# Fitting a minibinder to the charged surface of a prolyl isomerase

Charged side chains are comfortable in water, and a binder that covers them has to compensate for the water it displaces. The site on our target, a peptidyl-prolyl cis-trans isomerase from Myxococcota, poses this problem with both signs of charge. One loop mixes arginines and a lysine with hydrophobic residues, while a nearby strand and loops carry aspartates.

Target sequence: MQPLRLAPTALALLALACAKDPAPAAAYQGEPAAVVSETCDPASLRDTTEGRACVFIERFASGEGPEAARGQWVRVHYVALLPGGAQLDSSHGDKPLYFKLGHSNDVISGVHEGVEGMQVGERRRITVPPKLGYRGRKLPGVPPDANLTFLVELVDLAQG

Starting binder, 63 residues: MRYILYKMEGDKPVLYAPEPLSEEEMRIYVKEAEDVIRFRLNGNEYVAVYFADGSTYLLRRER

Predicted starting complex, target first:
């Protein structure tokens, strides 16, 4: 097993970087298929019409079926990233995160916003400002003024 | 369910109680806190509680 083999070309970009499982992040690289958050300025994370904090949402793969709505139970796989790409946490290699959209208090409001409207199989990159994240509070390993990136796949919609 | 209690001293969590707290004891911290953040870090579940006097405590859920 070769832990550190990655070629620089697009053809060989994913050639066997196999010390840990990097595959989830690779699915969110390059140009997104769409920007879902049309009025959220990606540089400031402020709504261009209202001026309030917003999440920047980029779709990398489409899903199918009903859209996730507030009040529904959802299962997501995610990776949470700091600026610069260091991993803060991940559900990969374990069970998907299970939460009630719009209600669960163990999920930041920016993730609730970014998951709303997803279809099963959809993948999104969600960029969250501090106001919609941990609100400037100090946490181990999280700078209080950092934007956070969540790489999310909706795995299931459950009615409860 | 039991929670390991730390007090934040600057940016460092320092073990504060000699034994993990019960869930009932953790809920008392949450109830009395000015603010509460639930988060995950490296696969561990935490509850951060912030009090009006500026103190911060961290409760890590035992696996």
């Amino acid at each position: 097993m070769q832990p550190l083999r990655l070629a620089p070309t697009a053809l060989a970009l994913l050639a066997l970087a196999c010390a840990k499982d990097p595959a989830p992040a690779a699915a969110y690289q390059g140009e997104p298929a769409a920007v879902v958050s049309e009025t959220c300025d990606p540089a400031s994370l402020r709504d261009t019409t209202e001026g309030r904090a917003c999440v920047f949402i980029e779709r990398f793969a489409s899903g199918e079926g009903p859209e996730a709505a507030r009040g529904q139970w959802v299962r997501v796989h995610y990776v949470a990233l700091l600026p610069g790409g260091a991993q803060l946490d991940s559900s990969h290699g374990d069970k998907p995160l299970y939460f009630k959209l719009g209600h669960s208090n163990d999920v930041i409001s920016g993730v609730h916003e970014g998951v709303e409207g997803m279809q099963v199989g959809e993948r999104r990159r969600i960029t969250v400002p501090p106001k919609l994240g941990y609100r400037g509070r100090k946490l181990p390993g999280v700078p209080p003024d950092a934007n956070l990136t969540f790489l999310v796949e909706l795995v299931d919609l459950a009615q409860g | 369910m039991r929670y390991i209690l730390y007090k934040m001293e600057g940016d460092k969590p320092v073990l504060y109680a000699p034994e993990p707290l019960s869930e009932e004891e953790m809920r008392i911290y949450v109830k009395e806190a000015e603010d509460v953040i639930r988060f995950r870090l490296n696969g561990n579940e935490y509850v951060a509680v912030y009090f009006a006097d500026g103190s911060t405590y961290l409760l890590r859920r035992e696996r």

Every structure and outcome here is a prediction, and none rests on binding measurements. A script chooses the mutations, all in the binder, and each mutant is built on the running best and compared with it.

## p.Asp35Val

Asp35, in the binder's third strand, forms salt bridges with the target's Arg135 and Arg137. Can valine take its place?

The mutant ranks far worse, and no reliable complex emerges. Valine suits strands, but it probably leaves the arginines without a charged partner.

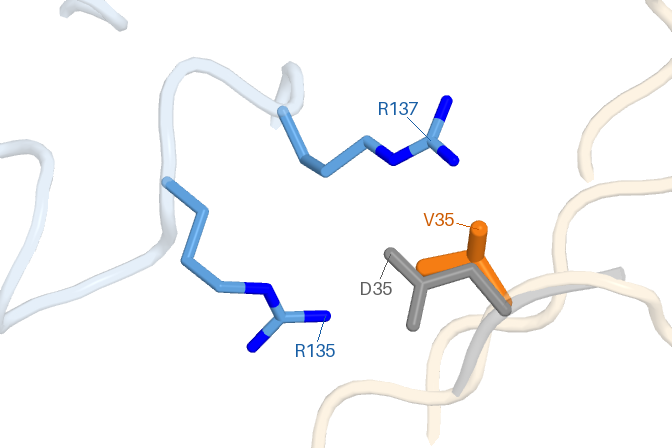
p.Asp35Val laid onto the earlier pose, with the old side chain gray, the new one orange, and target residues Arg135 and Arg137 blue. Here and below, any dashes link polar atoms that lie close in one sampled model; the text counts only contacts that most of the models share.

## p.Asp35Thr

Would threonine serve where Asp35 meets those same arginines?

It brings a large predicted loss and an uncertain pose. A neutral hydroxyl can hydrogen-bond, but it seems a poor substitute for a carboxylate.

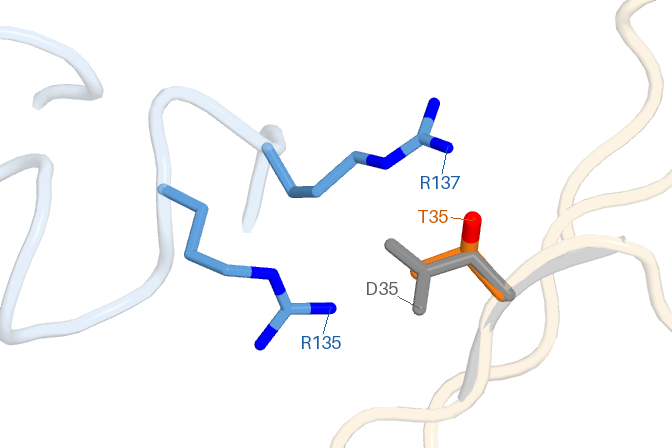
p.Asp35Thr overlaid on the earlier pose beside the target's Arg135 and Arg137.

## p.Glu34Asp, p.Ile37Phe and p.Arg40Ile

In the third strand, Glu34 pairs with the target's Arg137, and Ile37 rests against Tyr134, Arg135, Arg137 and Leu139. The binder's Arg40 hydrogen-bonds to Tyr78 and pairs with Asp89. What happens when all three change?

The mutant is predicted to bind far worse and cannot be placed confidently. A shorter acid, a bulky ring and a lost positive charge arrive together, so the cause stays open.

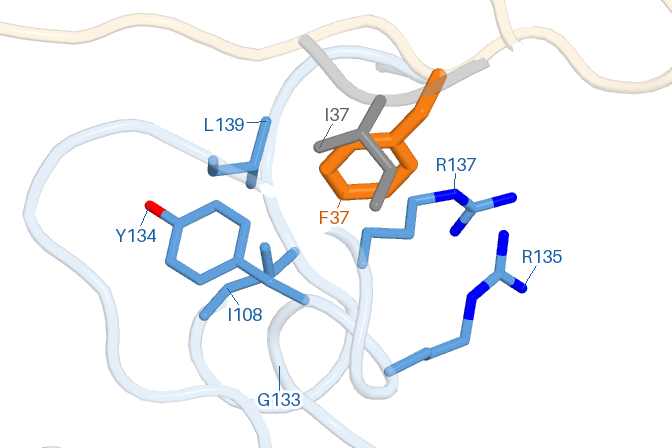
p.Ile37Phe among target residues including Tyr134, Arg135, Arg137 and Leu139.

## p.Asp35Glu, p.Leu41Ile and p.Tyr50Arg

Besides the arginine-binding Asp35, this mutant alters Leu41, which touches the target's Leu88, and Tyr50, a fourth-strand residue that lies against Arg137 and hydrogen-bonds to the Lys138 backbone. How does the combination fare?

It underperforms badly in silico, with no dependable pose. An arginine facing a positive loop is a plausible problem, though not one tested alone.

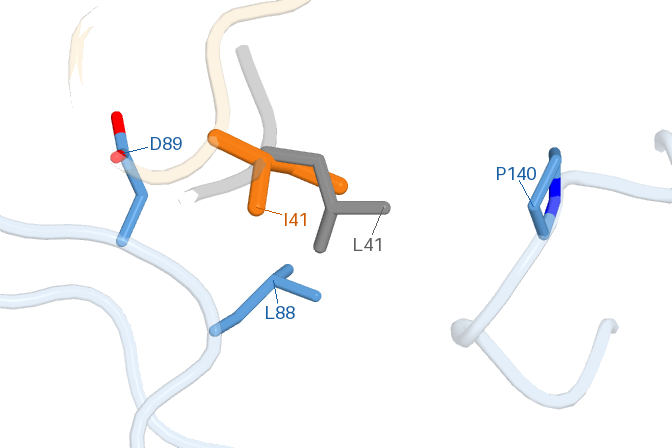
p.Leu41Ile on the earlier pose, near the target's Leu88, Asp89 and Pro140.

## p.Glu34Asp

What if only Glu34, with its salt bridge to the target's Arg137, is shortened?

The ranking barely moves, and the running best stays. Asp34 makes no lasting target contact, so this bridge looks dispensable. The earlier triple mutant's loss probably involves its other mutations.

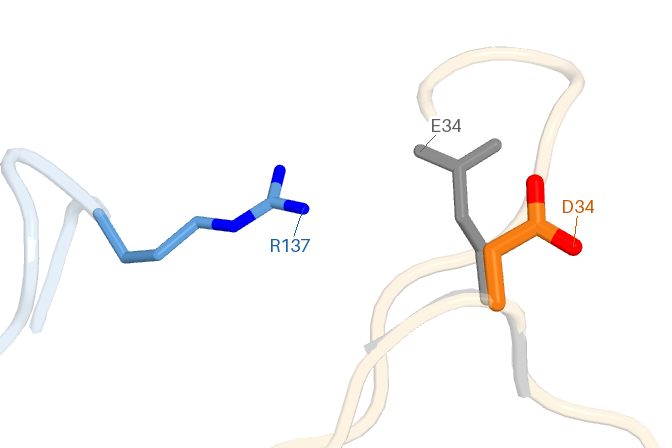
p.Glu34Asp beside the target's Arg137.

## p.Ile37Tyr

Ile37 nestles against the target's loop from Tyr134 to Leu139. How does tyrosine fit there?

The result is a predicted loss. Tyr37 still touches Tyr134, Arg137 and Leu139, but the binder shifts. New contacts form elsewhere, including binder Pro13 against target Pro140, while the Glu34–Arg137 and Asp35–Arg135 salt bridges break. The ring may push the neighboring acids out of position.

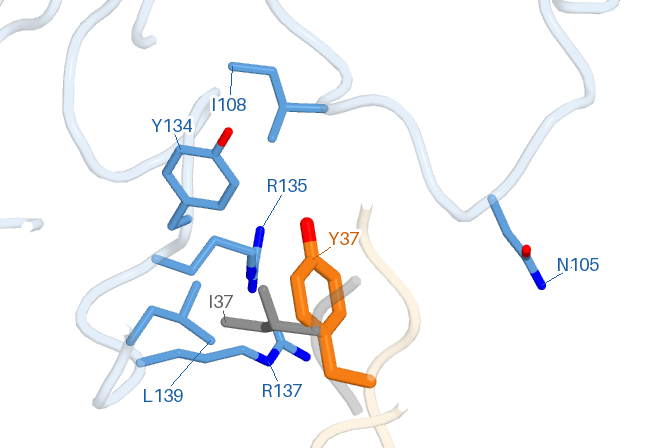
p.Ile37Tyr with target residues including Tyr134, Arg135, Arg137 and Leu139.

## p.Asp35Met

Can a long, flexible methionine replace Asp35 against the target's arginine pair?

This mutant ranks far worse, and its placement is unreliable. Reach and flexibility apparently cannot make up for the missing charge.

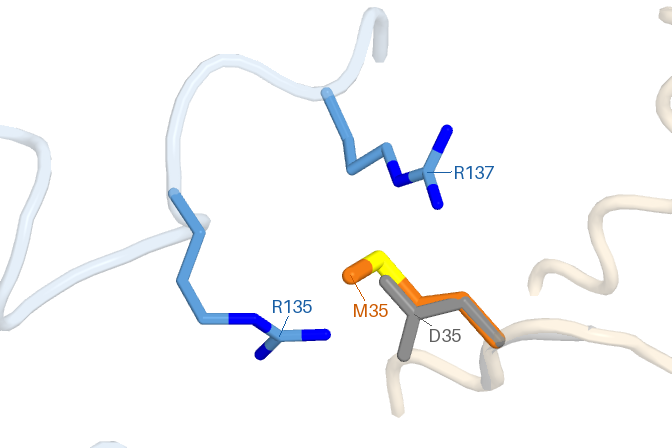
p.Asp35Met superimposed on the earlier pose by the target's Arg135 and Arg137.

## p.Phe39Tyr

Phe39, in the third strand, sits against the target's Tyr134 and Leu139. What does adding a hydroxyl do?

It yields a predicted gain, and the mutant becomes the running best. Tyr39 keeps those contacts, reaches Val142 and hydrogen-bonds to the Pro140 backbone. The likely benefit is a fuller fit to the loop without giving up hydrophobic packing.

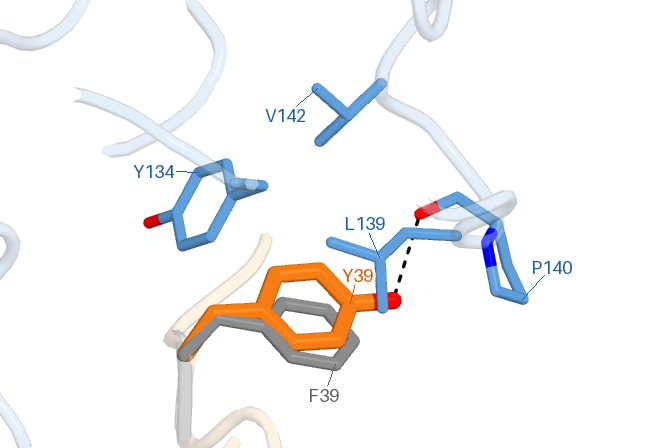
p.Phe39Tyr with the target's Tyr134, Leu139, Pro140 and Val142.

## p.Glu34Ile

Does isoleucine work in place of Glu34, partner to the target's Arg137?

The predicted loss is large, and no convincing pose remains. The salt bridge alone cannot explain this, since aspartate gives it up harmlessly. Overall charge or polarity may matter here.

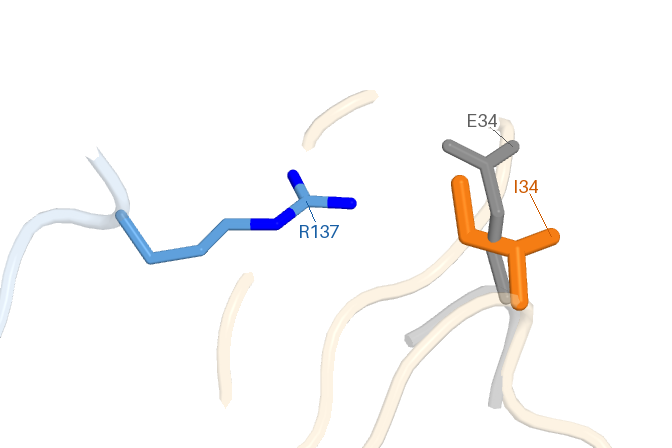
p.Glu34Ile near the target's Arg137.

## p.Leu41Ala

Leu41 ends the third strand, touching the target's Leu88. What comes of trimming it to a methyl group?

The mutant outperforms the running best in silico and replaces it. Ala41 still touches Leu88, so the contacts offer no clear explanation. A smaller side chain may let the neighboring backbone settle more comfortably.

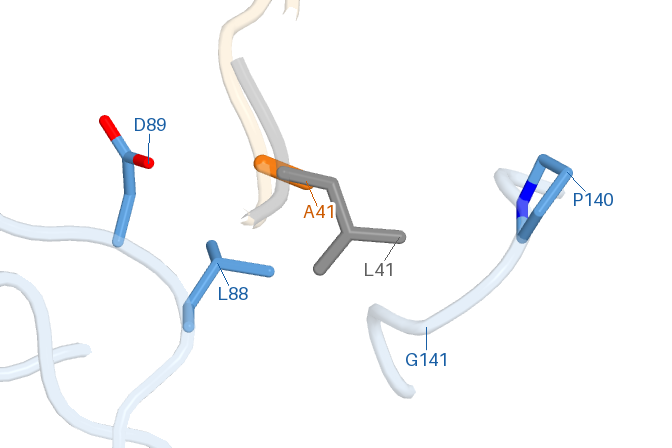
p.Leu41Ala near the target's Leu88, Asp89, Pro140 and Gly141.

## p.Ile37Trp

In the running best, Ile37 contacts the target's Tyr134, Arg137 and Leu139. Is there room for tryptophan?

The mutant is predicted to bind much worse, with no trustworthy pose. Taken with the tyrosine and the phenylalanine-containing mutant, this suggests a space too tight for aromatic rings.

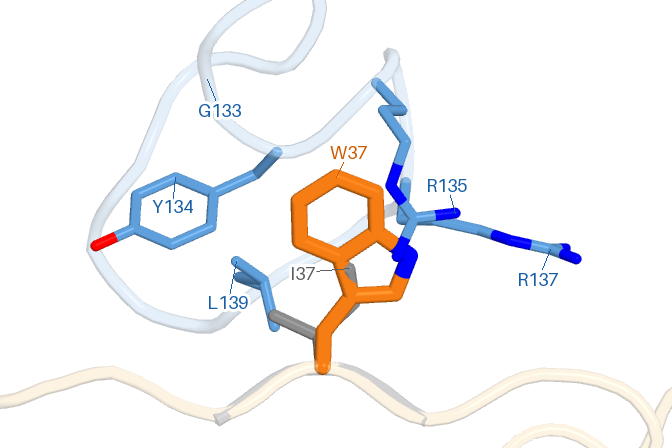
p.Ile37Trp laid onto the earlier pose by the target's Tyr134, Arg135, Arg137 and Leu139.

## p.Arg40Glu

The binder's Arg40 engages the target's Tyr78 and Asp89. What follows from reversing its charge?

A large predicted loss follows, and the pose becomes uncertain. Glutamate probably turns attraction to Asp89 into repulsion.

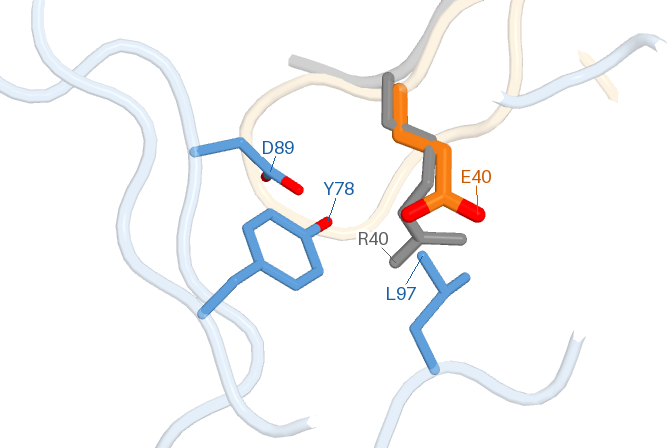
p.Arg40Glu overlaid on the earlier pose near the target's Tyr78, Asp89 and Leu97.

## p.Asp35Ala

Is a small alanine enough where Asp35 bridges to the target's arginines?

It ranks far worse and gives no reliable complex. Alanine is unlikely to crowd anything, which points again to the lost carboxylate.

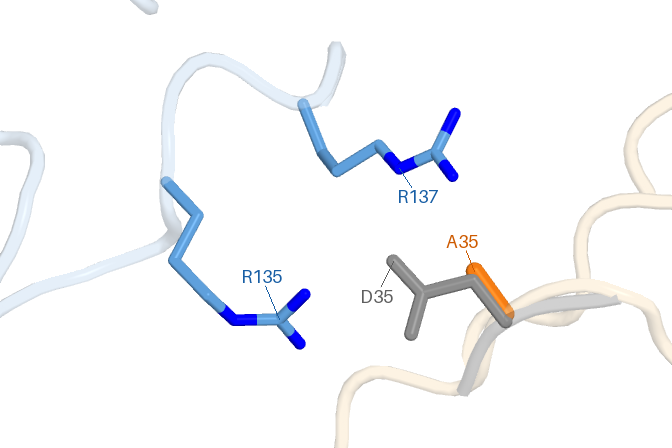
p.Asp35Ala on the earlier pose beside the target's Arg135 and Arg137.

## p.Pro18Glu, p.Asp35Glu and p.Arg38Pro

Pro18 lies in a binder loop without steady target contact, Asp35 holds the arginine pair, and Arg38, in the third strand, touches the target's Asn105 and Asp106. How do these three mutations combine?

They underperform by a wide margin in silico. Glu35 keeps the salt bridges, Glu18 finds no steady partner, and Pro38 touches only Asp106. The Glu34 bridge also disappears. Proline lacks a backbone NH and often disrupts strands, making it a suspect, but its effect is not isolated.

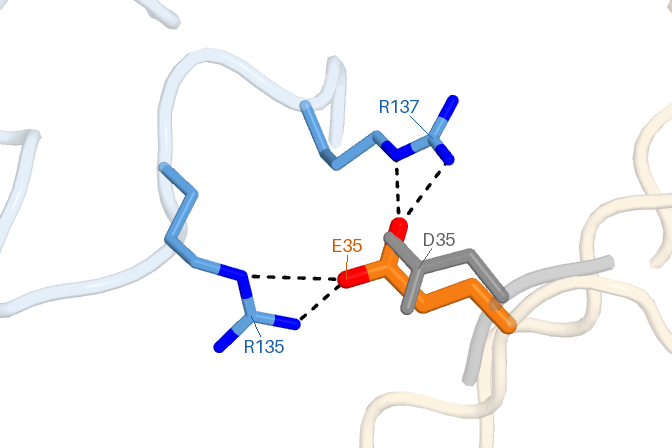
p.Asp35Glu facing the target's Arg135 and Arg137.

## p.Met8Tyr, p.Tyr39Met and p.Gly43Tyr

Met8, in the first strand, touches the target's Pro140. Tyr39 packs along that same loop and hydrogen-bonds to it, while Gly43, in a binder loop, makes a backbone hydrogen bond to Asp89. What does changing all three do?

The mutant is predicted to bind better and becomes the running best. Tyr8 lies against the target's Lys138, and Met39 packs against Tyr134, Leu139 and Pro140, giving up the tyrosine's hydrogen bond. Tyr43 keeps the backbone bond and adds a hydrogen bond to Gln87.

Elsewhere, the binder's Gly10 backbone bonds to Lys138, Arg40 bonds to the Ser90 backbone, and the Glu34 bridge is lost. A better fit at both edges of the site may explain the gain, but no single mutation can claim it.

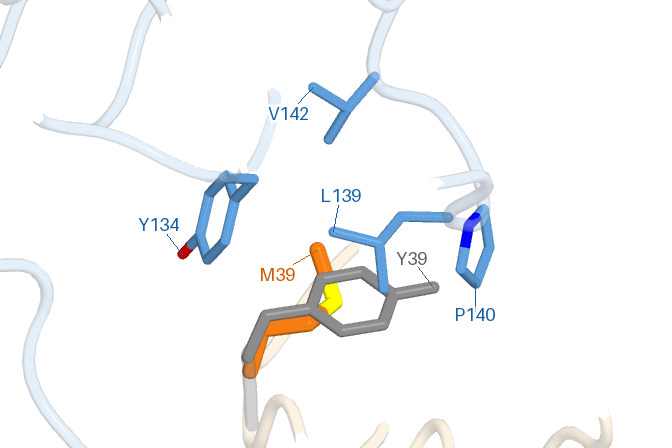
p.Tyr39Met with the target's Tyr134, Leu139, Pro140 and Val142.

## p.Glu34Gln, p.Val36Trp and p.Arg40Gln

The binder's Glu34 and Val36 only graze Arg137 and Arg135, respectively. Arg40 now pairs with the target's Asp89 and Asp94 and bonds to the Ser90 backbone. How do two glutamines and a tryptophan compare?

They rank far worse. Gln34 has no steady contact, Trp36 touches the target's Asn105, and Gln40 merely rests against Asp89. The binder's Tyr43 also loses its hydrogen bonds. Removing the Arg40 charge is a likely contributor, consistent with the glutamate result, though the other mutations may share responsibility.

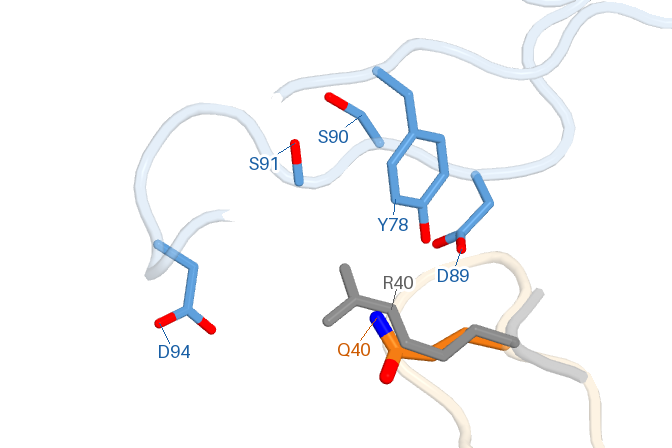
p.Arg40Gln near the target's Tyr78, Asp89, Ser90, Ser91 and Asp94.

## p.Tyr46Trp

Tyr46, in the fourth strand, leans on the target's Pro140. What does a larger ring do there?

It produces a large predicted loss, with no well-defined pose. Aromatic rings often pack well against proline, but the indole may be too bulky for this spot.

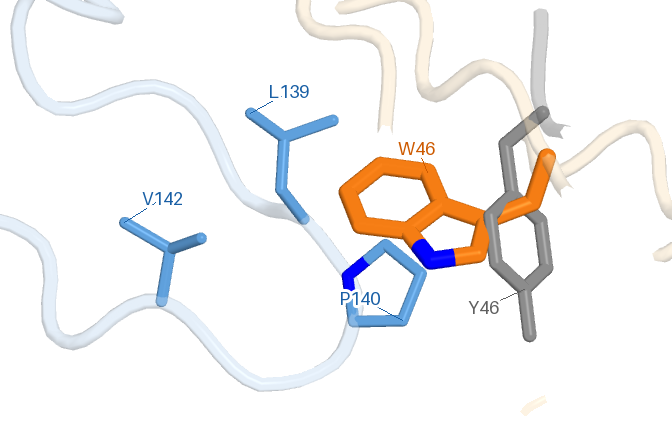
p.Tyr46Trp superimposed on the earlier pose by the target's Leu139, Pro140 and Val142.

## p.Tyr8Phe, p.Arg38Asn and p.Asn42Ile

Tyr8 rests on the target's Lys138, and Arg38 now forms a salt bridge with Asp106. Asn42, in a binder loop, uses its backbone to hydrogen-bond to Leu88 and Asp89. Can all three be exchanged?

The mutant is predicted to bind far worse and cannot be positioned reliably. The missing charge at 38 or a branched side chain straining the loop could be responsible, and the loss of the Tyr8 hydroxyl cannot be excluded.

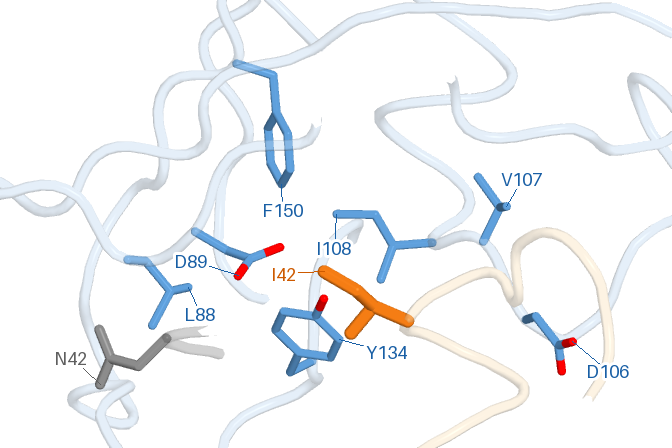
p.Asn42Ile laid onto the earlier pose, with target residues including Leu88, Asp89 and Asp106.

## p.Asn42Asp

Asn42 meets the target's Leu88 and Asp89 through its backbone. Does giving it a negative charge matter?

The predicted binding is essentially unchanged, and the running best is kept. Asp42 makes the same backbone hydrogen bonds, probably because its similar shape preserves the loop.

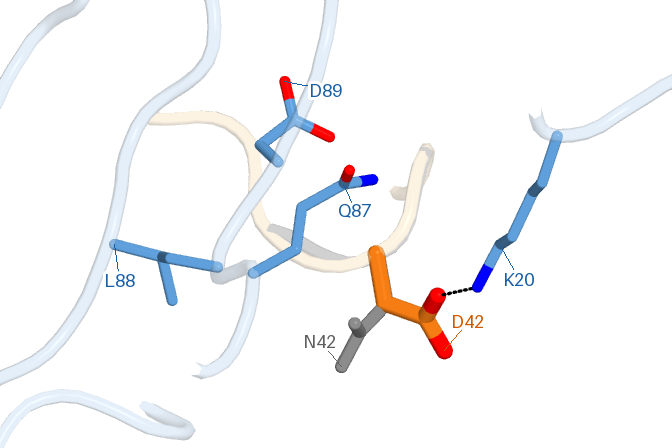
p.Asn42Asp near the target's Lys20, Gln87, Leu88 and Asp89.

## The resulting design

The overall best carries p.Met8Tyr, p.Phe39Met (by way of tyrosine), p.Leu41Ala and p.Gly43Tyr. It ranks far better than the starting binder, and its interface is predicted with confidence.

Final sequence: MRYILYKYEGDKPVLYAPEPLSEEEMRIYVKEAEDVIRMRANYNEYVAVYFADGSTYLLRRER

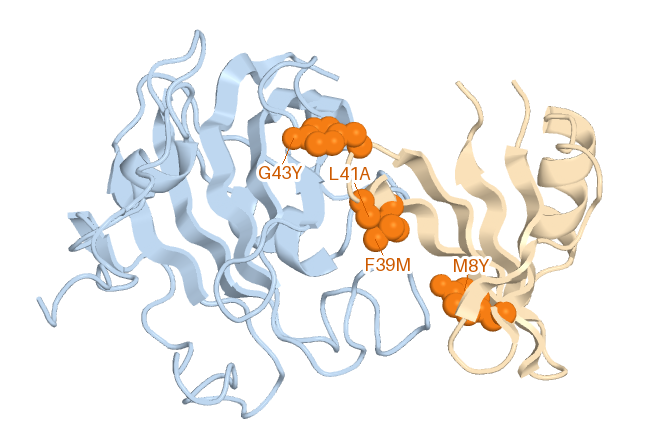
The final complex, with the target pale blue, the binder pale orange, and side chains that differ from the start as orange spheres.

## What this target wants from a binder

The predictions favor a third strand that matches the target's charges locally. Binder position 35 needs an acid facing Arg135 and Arg137, with aspartate best supported; glutamate appears only in losing combinations. Position 40 calls for arginine facing Asp89 and Asp94. Arg38 complements the target's Asp106, although it is never varied alone.

Between these charges, the predictions favor carefully sized packing: isoleucine at 37, methionine or tyrosine at 39 against Tyr134 and Leu139, and a small alanine at 41 against Leu88. Binder positions 42 and 43 supply backbone hydrogen bonds to the target's strand, with asparagine or aspartate acceptable at 42. Around this core, the best design places Tyr43 by the target's Gln87, Tyr8 and Asp11 by Lys138, Tyr46 and Leu58 on Pro140, and Tyr50 on Arg137.

The predictions argue against neutral residues at 35, an acid at 40, aromatic rings at 37, tryptophan at 46 and isoleucine at 34.